The target was a bacterial NERD domain-containing protein.

Target sequence: MVAKAKSPKIKETDLFPPVRDYLEKNGYTVRSEVRNCDIVAVKDSDVIVVELKTGMNVSLLIQATDRQRITDSVYVAIPDPPGRKGAHWRGIKRVLRQLELGLILVTFSPRRTIVSVAFDPLPYRRTKRSKRRGAVIQEVADRSADYNTGGSTRTPLVTAYRENAIYIACCLAEMGPSSPKALRAVGAGAKTTSILSSNFYGWFQRVARACYQVTESGRAETARFPEIHAQALDALKSCDGST

Starting minibinder sequence: STVEKFIRELRRIVRQAPDFDNIRIRVYRLDDDDDGGVKIRVILELNDDDDDDDDKIPLDLPGELFDEDDDNFPAVIRLFKKLLGVDPDDDDDQ

In silico complex, binder last:
Amino acid sequence: MVAKAKSPKIKETDLFPPVRDYLEKNGYTVRSEVRNCDIVAVKDSDVIVVELKTGMNVSLLIQATDRQRITDSVYVAIPDPPGRKGAHWRGIKRVLRQLELGLILVTFSPRRTIVSVAFDPLPYRRTKRSKRRGAVIQEVADRSADYNTGGSTRTPLVTAYRENAIYIACCLAEMGPSSPKALRAVGAGAKTTSILSSNFYGWFQRVARACYQVTESGRAETARFPEIHAQALDALKSCDGST
Amino acid sequence: STVEKFIRELRRIVRQAPDFDNIRIRVYRLDDDDDGGVKIRVILELNDDDDDDDDKIPLDLPGELFDEDDDNFPAVIRLFKKLLGVDPDDDDDQ
């Protein structure tokens, strides 16, 4: 149980010989780059590329997907993780499958090194989710709005959700108690009802069925975002124009 | 900045993506001095709505990817196009 408390850390160069040997045993002629991180293996008309890394990271994914410009048969090879966690490990495999990458695992043991192919690169078939597509797209699209409030470290960006919540607070500050329908009419967006009911920041108060008002804290927060407040005022003027 | 360009391009990719395969995307801009050199964290949520905490996969984009190196930025964009099912060779913007 406590057998490997002080084992040496596996280096990327440790992955090359066992993966090369595995490929050669399967009839491939192995060519390597000057750096031992990349493998090109050829058998007849088959070309396989293997990218070698000690762990899953964005650098590996970028390198592997860039190799897909050369061949469909691209694998990532990593050491077999000792503490396989269900959801996290499943998520990693899902990302690799969505990128149409194969996975090779290298298991180092005192007796021998074992190379296994977890899966081959295959076309990924996407499932339609029309109910949720709009929500995901809107949230990312609004993320580009530039309302970083802090120069201090670890301050999160203003998300599309938070920006929409601020806009709703601004509208309520000007309109008084209002319904989600009235707020959507002035541009509050499709998430208005859920933002009001979830009340994640404590800026809203339900005063009757389908009727919300801004709280004291919500009103204070609108003062920190004058540009969003101006957008709300412009929208109210446009809707209030009777002609 | 190169970070703002990335966020703008990611938004374009998301608009072009086919129906999602139960993926939610959250983007955080970080101070790379305090976060180990990471400038952008993209959180992928790969399951629909059952267990939010179990299937969140962070993709941490270090500041080096946003230097003026041409190879880094196009490669990052290709990664996200592939991940989201957008044709990487479709260069015509609408």

Nothing was measured at the bench: all structures and effects on binding were computed.

The first trial put valine in place of Leu59 and tyrosine in place of Lys82 in the binder, a pair predicted to be severely damaging. Leu59, on the third strand, had rested against target Val58. Lys82, on the second helix, had lain against target Leu99 and formed a salt bridge with target Glu100. The variant could not be placed reliably on the target. Valine has less reach than leucine and tyrosine lacks lysine's charge, so either edit could have been responsible. The starting design remained the baseline.

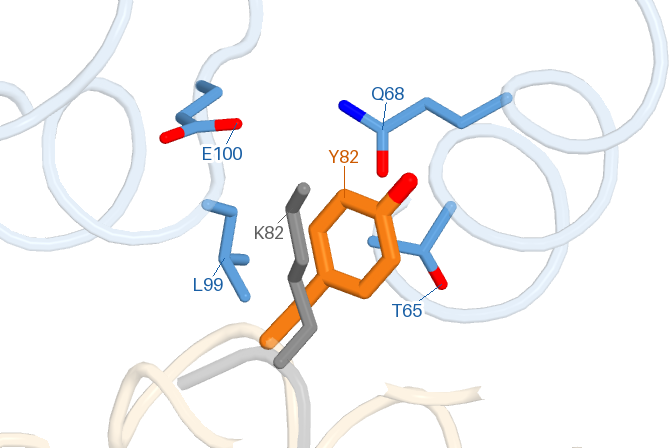
Tyrosine in place of Lys82, overlaid on the earlier pose near target Thr65, Gln68, Leu99 and Glu100, with the old side chain gray, the new one orange and target residues blue. Each close-up shows one of several predicted models, with close polar atoms joined by dashes; a bond that most other predictions lack is treated as absent in the text.

Leucine in place of binder Asp31 was predicted to be damaging. Neither residue at this first-strand position held a steady contact, but the binder shifted and its Lys82 stopped packing against target Glu100. The cost was probably indirect, and the aspartate was kept.

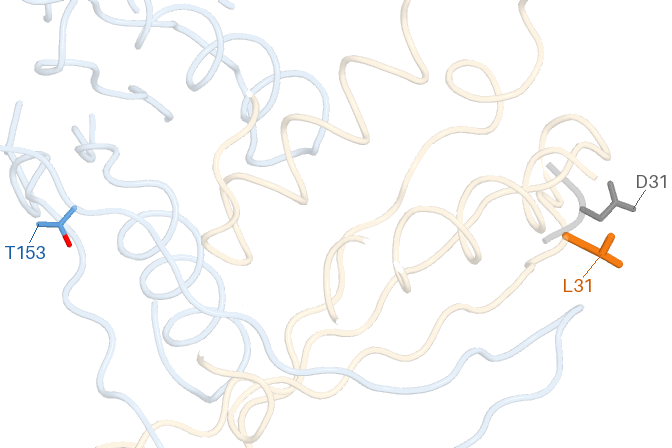
Leucine in place of Asp31, with target Thr153.

With phenylalanine in place of binder Leu84, the prediction was advantageous, and this design became the baseline. Both side chains, on the second helix, only grazed target Arg126, so direct contacts did not explain the gain. The pose moved, perhaps because the larger ring altered how the helix sat against the rest of the binder.

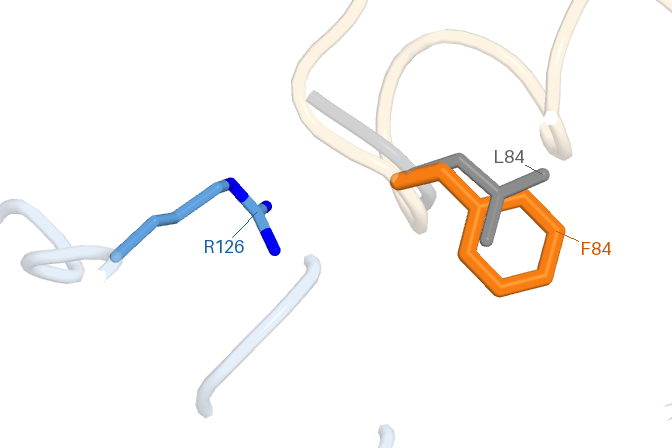
Phenylalanine in place of Leu84 near target Arg126, with the old binder overlaid on the new pose.

The next trial combined aspartate in place of Phe20 with tyrosine in place of Leu83, and was predicted to be highly damaging. Binder Phe20 had reached from a loop to target Ala135, while binder Leu83 had nestled against target Val95 and Leu99. No dependable pose emerged. A charge would suit the first nonpolar contact poorly, and a bulky ring might crowd the second, though the two effects could not be separated. Both edits were dropped.

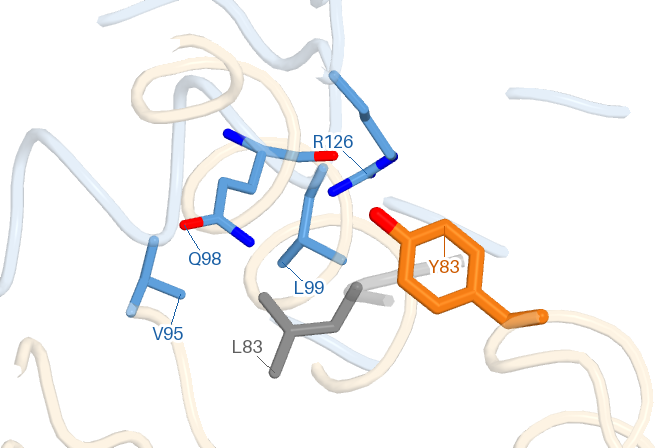
Tyrosine in place of Leu83, overlaid on the earlier pose beside target Val95, Gln98, Leu99 and Arg126.

Phenylalanine in place of Leu46, together with valine in place of Lys56, was predicted to be advantageous. On the binder's second strand, the leucine had touched target Arg94, and the ring reached target Gln98 as well. On the third strand, the lysine had made no lasting contact, whereas the valine packed against target Ala87 and shared a backbone hydrogen bond with it. In the shifted pose, binder Asp53 and Asp54 gained contacts with target Arg90, and binder Ile57 with target Ile92. Valine favors extended strands and may have helped align this edge, although the credit belonged to the pair. Both edits entered the baseline.

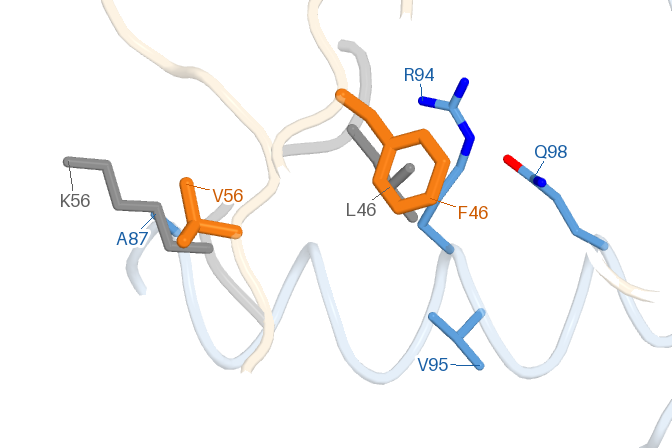
Phenylalanine in place of Leu46 and valine in place of Lys56 near target Ala87, Arg94, Val95 and Gln98, with the old binder overlaid on the new pose.

Histidine in place of Tyr28 and lysine in place of Asn47, on the binder's first and second strands, were together predicted to be damaging. Neither position engaged the target steadily before or after. The pose changed and binder Leu65 gained packing on target Ile62, leaving no clear explanation in the contacts. The baseline stood.

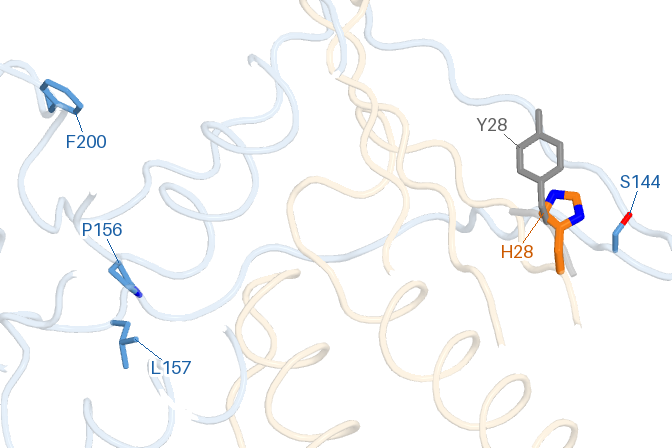
Histidine in place of Tyr28, with target Ser144, Pro156, Leu157 and Phe200.

A trial of valine in place of binder Phe46 gave a damaging prediction. The ring had lain against target Arg94 and Gln98, but valine kept hold of neither. As the binder moved, its Asp55 lost packing on target Arg90 and its Ile57 on target Ile92, although its Leu65 picked up target Ile62. Position 46 therefore seemed to need enough reach to meet those long target side chains, and phenylalanine stayed.

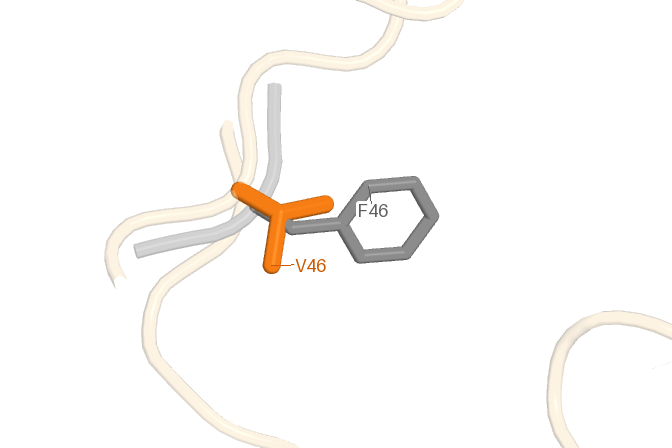
Valine in place of Phe46, with the old binder overlaid on the new pose and no target residue close enough to draw.

Valine in place of Ile7 with leucine in place of Val27 was predicted to be very damaging. Position 7, in the binder's first helix, had no steady target contact in either form. Position 27, on the first strand, went from brushing target Val140 to sharing a backbone hydrogen bond with it in an altered pose. That new bond could not account for the loss, which may have arisen from disturbed packing within the binder. Neither edit was retained.

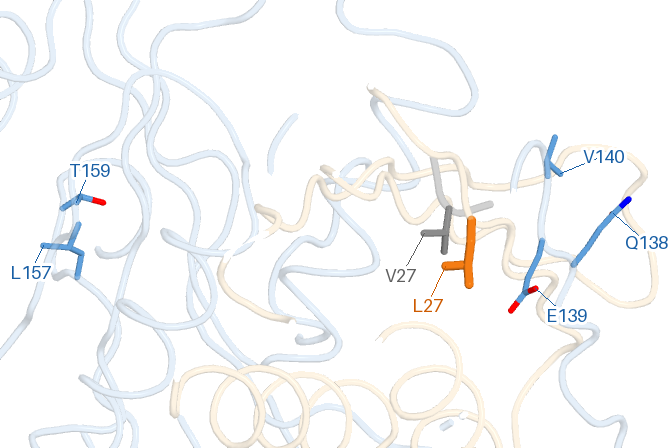
Leucine in place of Val27, with target Gln138, Glu139, Val140, Leu157 and Thr159.

Two binder loop edits, leucine in place of Phe66 and glutamate in place of Asp71, were jointly predicted to be advantageous. None of these residues held on to the target, but the pose adjusted. Binder Leu59 moved from target Val58 to target Leu61, binder Asp60 formed a backbone hydrogen bond with target Val58, and binder Leu79 gained packing on that same valine. One or both edits may have let the third strand and second helix settle better on this hydrophobic patch. The pair was carried into the baseline.

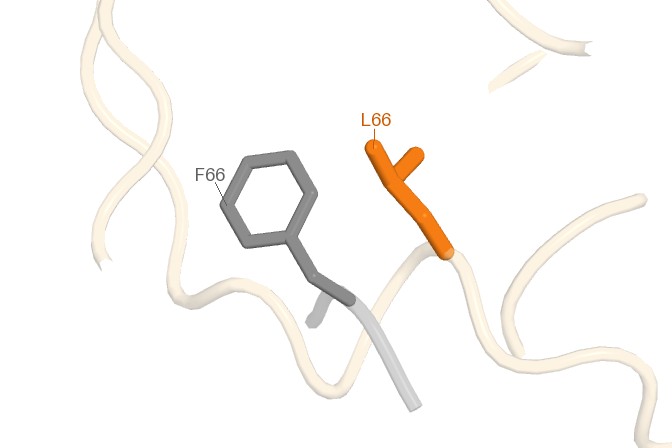
Leucine in place of Phe66, with no target residue close enough to draw.

Methionine in place of binder Asn22 was predicted to be severely damaging. The asparagine, on the first strand, had only skimmed target Ala135, yet the variant had no reliable pose. So slight a contact explained little; the small polar residue may instead have supported the local backbone shape. It stayed in the baseline.

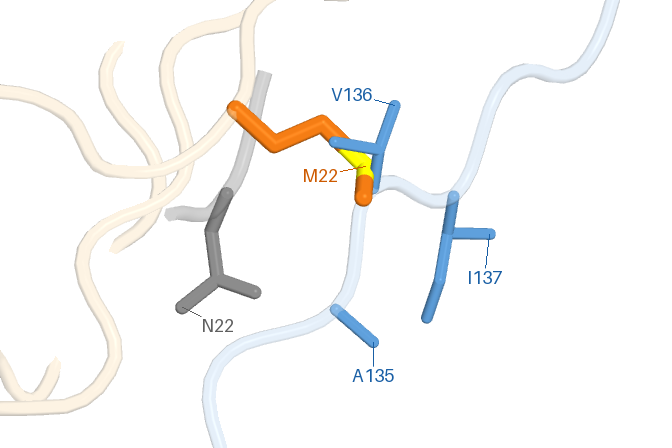
Methionine in place of Asn22, overlaid on the earlier pose near target Ala135, Val136 and Ile137.

For asparagine in place of Leu79 with leucine in place of Phe84, both on the binder's second helix, the prediction was strongly damaging. Leu79 had sat among target Val58, Leu61, Ile62 and Leu99, while Phe84 had grazed target Arg126. The complex could no longer be modelled with confidence. Leucine at 84 had allowed a pose in the starting design, which cast more suspicion on the asparagine, a polar amide with no obvious hydrogen-bond partner in that patch. The pair was set aside.

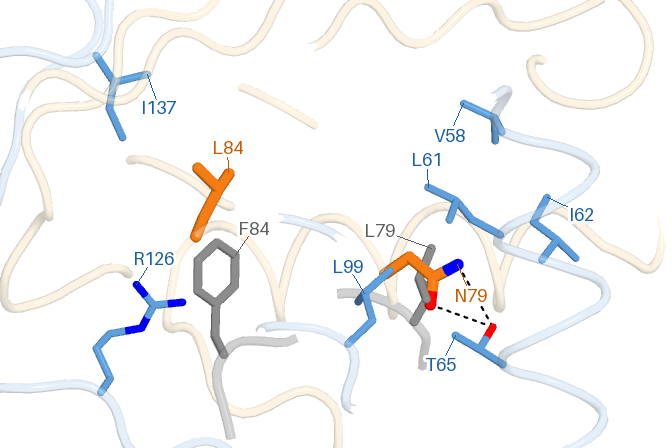
Asparagine in place of Leu79 and leucine in place of Phe84, with target Val58, Leu61, Ile62, Thr65, Leu99, Arg126 and Ile137.

On its own, glutamate in place of binder Leu83 was predicted to be highly damaging. The leucine had packed against target Val95 and Leu99, its backbone hydrogen-bonding to target Gln98 and Arg126, and no credible pose survived the edit. Burying a carboxylate against hydrocarbon is costly. This result, like that of the earlier pair containing tyrosine here, was consistent with a site suited to a medium-sized nonpolar residue. Leucine was kept.

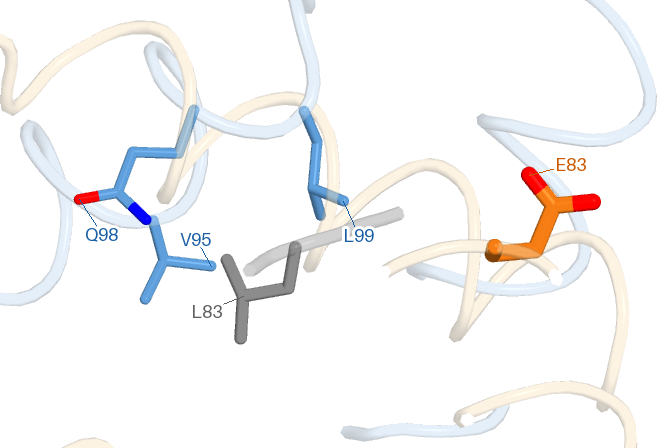
Glutamate in place of Leu83, overlaid on the earlier pose beside target Val95, Gln98 and Leu99.

Isoleucine in place of Asp54 and leucine in place of Ile57 were predicted to be tolerated, with no clear change. In its binder loop, position 54 kept a backbone hydrogen bond to target Arg90 and packing on target Tyr161, and added target Thr159. On the third strand, position 57 traded target His88 for Met56 while staying against Gly91, Ile92 and Val95. Elsewhere the binder gained some hydrophobic packing but lost the salt bridge from its Asp53 and the backbone bond from its Asp60. Gains and losses may have cancelled, and the baseline was unchanged.

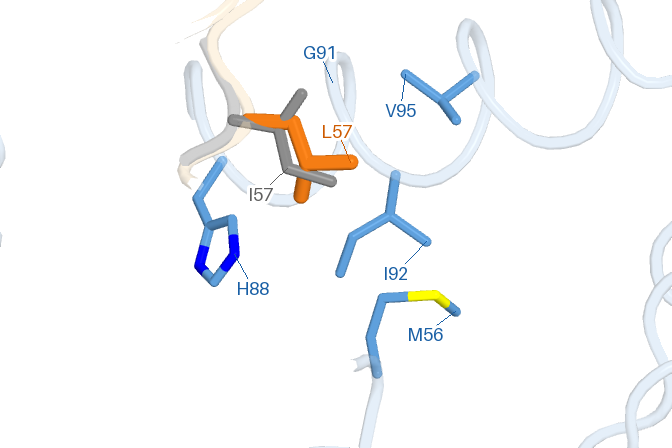
Leucine in place of Ile57, with target Met56, His88, Gly91, Ile92 and Val95.

Glutamate in place of binder Asp19 was predicted to be tolerated, making little difference. The loop aspartate had formed a salt bridge with target Arg126. The longer glutamate still lay against that arginine, but touched target Thr127 too and hydrogen-bonded to its backbone. Binder Tyr28 lost its hydrogen bond to target Arg162, and binder Asp54 its packing on target Tyr161. The loop appeared able to exchange one polar partner for another, but the edit was not adopted.

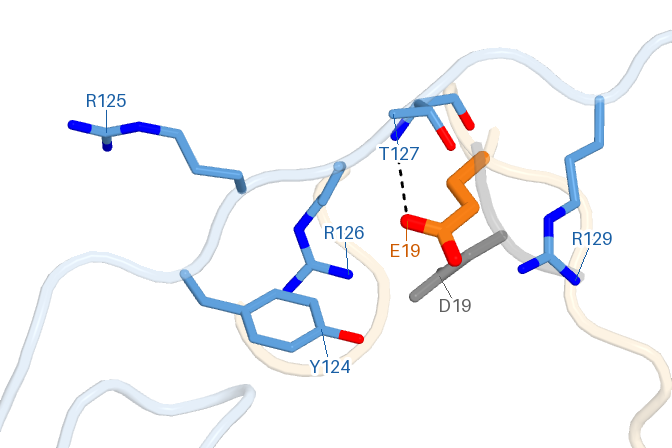
Glutamate in place of Asp19, with target Tyr124, Arg125, Arg126, Thr127 and Arg129.

The combination of glutamate in place of Asp53 and alanine in place of Val76 was predicted to be damaging. The binder's loop residue 53 kept its salt bridge with target Arg90, and its helical residue 76 still only brushed target Ile62. Binder Leu65 gained packing, and binder Tyr28 lost its bond to target Arg162, but that bond had also gone in the previous trial at no clear cost. The contacts left the outcome unexplained, and both edits were discarded.

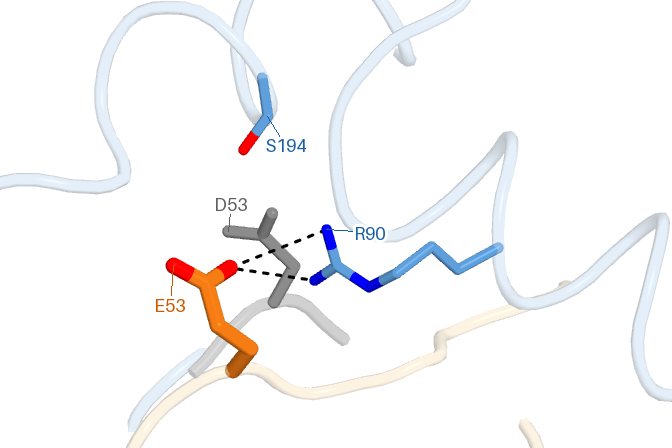
Glutamate in place of Asp53, with target Arg90 and Ser194.

Glutamate in place of binder Leu61 drew a severely damaging prediction. This third-strand leucine had rested on target Val58, and without it no reliable pose was found. A charged group was probably a poor match for the valine's nonpolar surface, so the baseline kept leucine.

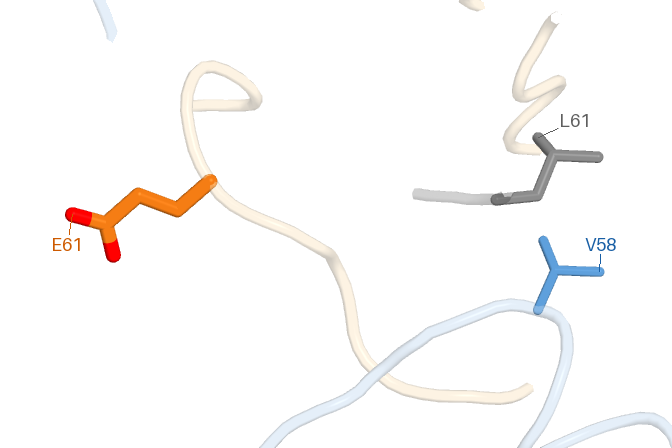
Glutamate in place of Leu61, overlaid on the earlier pose beside target Val58.

Phenylalanine in place of Arg11 with histidine in place of Phe80 was predicted to be very damaging. Arg11, in the binder's first helix, had only glanced off target Val140, while Phe80, in the second, had packed on target Val58. The variant's placement was uncertain. The more polar histidine may have suited that hydrophobic patch poorly, but the loss of the arginine could also have mattered. Neither edit was kept.

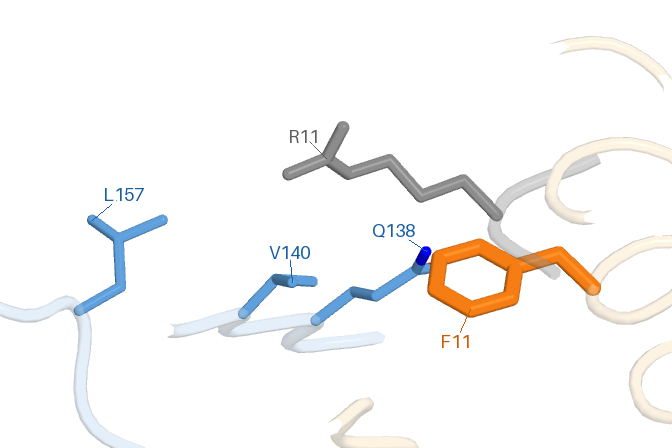
Phenylalanine in place of Arg11, overlaid on the earlier pose near target Gln138, Val140 and Leu157.

Valine in place of Leu10 and alanine in place of Phe84 were together predicted to be highly damaging. In the binder's first helix, the valine met target Ile137, where leucine had made no steady contact, and position 84 still only grazed target Arg126. The pose shifted, and binder Arg26 and Tyr28 both lost touch with target Arg162. Shrinking two hydrophobic residues may have loosened the fold, in keeping with the earlier benefit of a larger residue at 84. The baseline was retained.

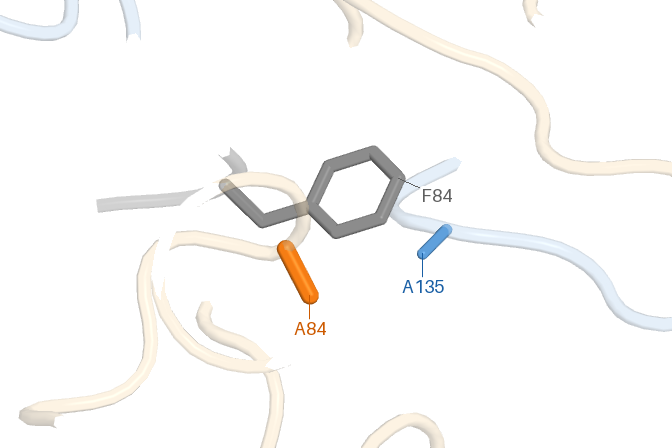
Alanine in place of Phe84 near target Ala135, with the old binder overlaid on the new pose.

The best design overall carried phenylalanine in place of Leu46, valine in place of Lys56, leucine in place of Phe66, glutamate in place of Asp71 and phenylalanine in place of Leu84. It was predicted to be far better than the start, and its interface was modelled with confidence.

Final sequence: STVEKFIRELRRIVRQAPDFDNIRIRVYRLDDDDDGGVKIRVILEFNDDDDDDDDVIPLDLPGELLDEDDENFPAVIRLFKKLFGVDPDDDDDQ

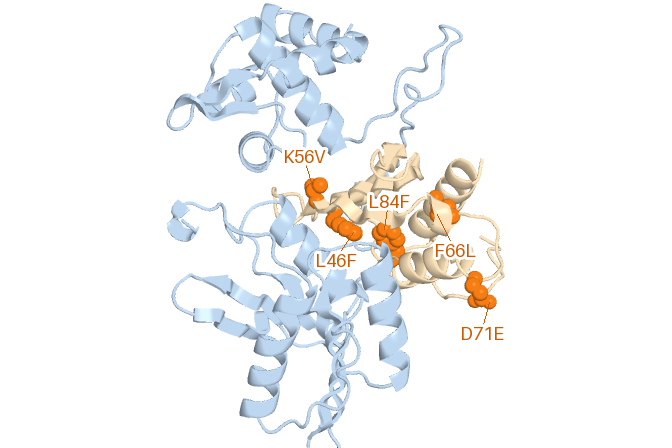
The whole final complex, with the target pale blue, the binder pale orange and side chains that differ from the start as orange spheres.

The predictions favored a binder that covered the target's hydrophobic patch of Val58, Leu61, Ile62, Val95 and Leu99 with nonpolar side chains. Leucines at binder positions 61 and 83 had the most direct support, with Leu59, Leu79 and Phe80 completing the cover. Beside that patch, the favored binder had valine at 56 against target Ala87, isoleucine or leucine at 57 against target Gly91, Ile92 and Val95, and a large residue such as phenylalanine at 46 to reach target Arg94. Binder aspartates at 48, 53 and 55 paired with target Arg90 and Arg94, while either acidic residue served at binder position 19 near target Arg126.

Positions with little direct contact also counted: the predictions favored phenylalanine at binder position 84, the pairing of Leu66 with Glu71, and leaving Asn22 and Asp31 alone. Above all, they argued against putting charged or polar groups on the hydrophobic patch, and against shrinking the binder's large nonpolar residues at 46 and, less certainly, 84.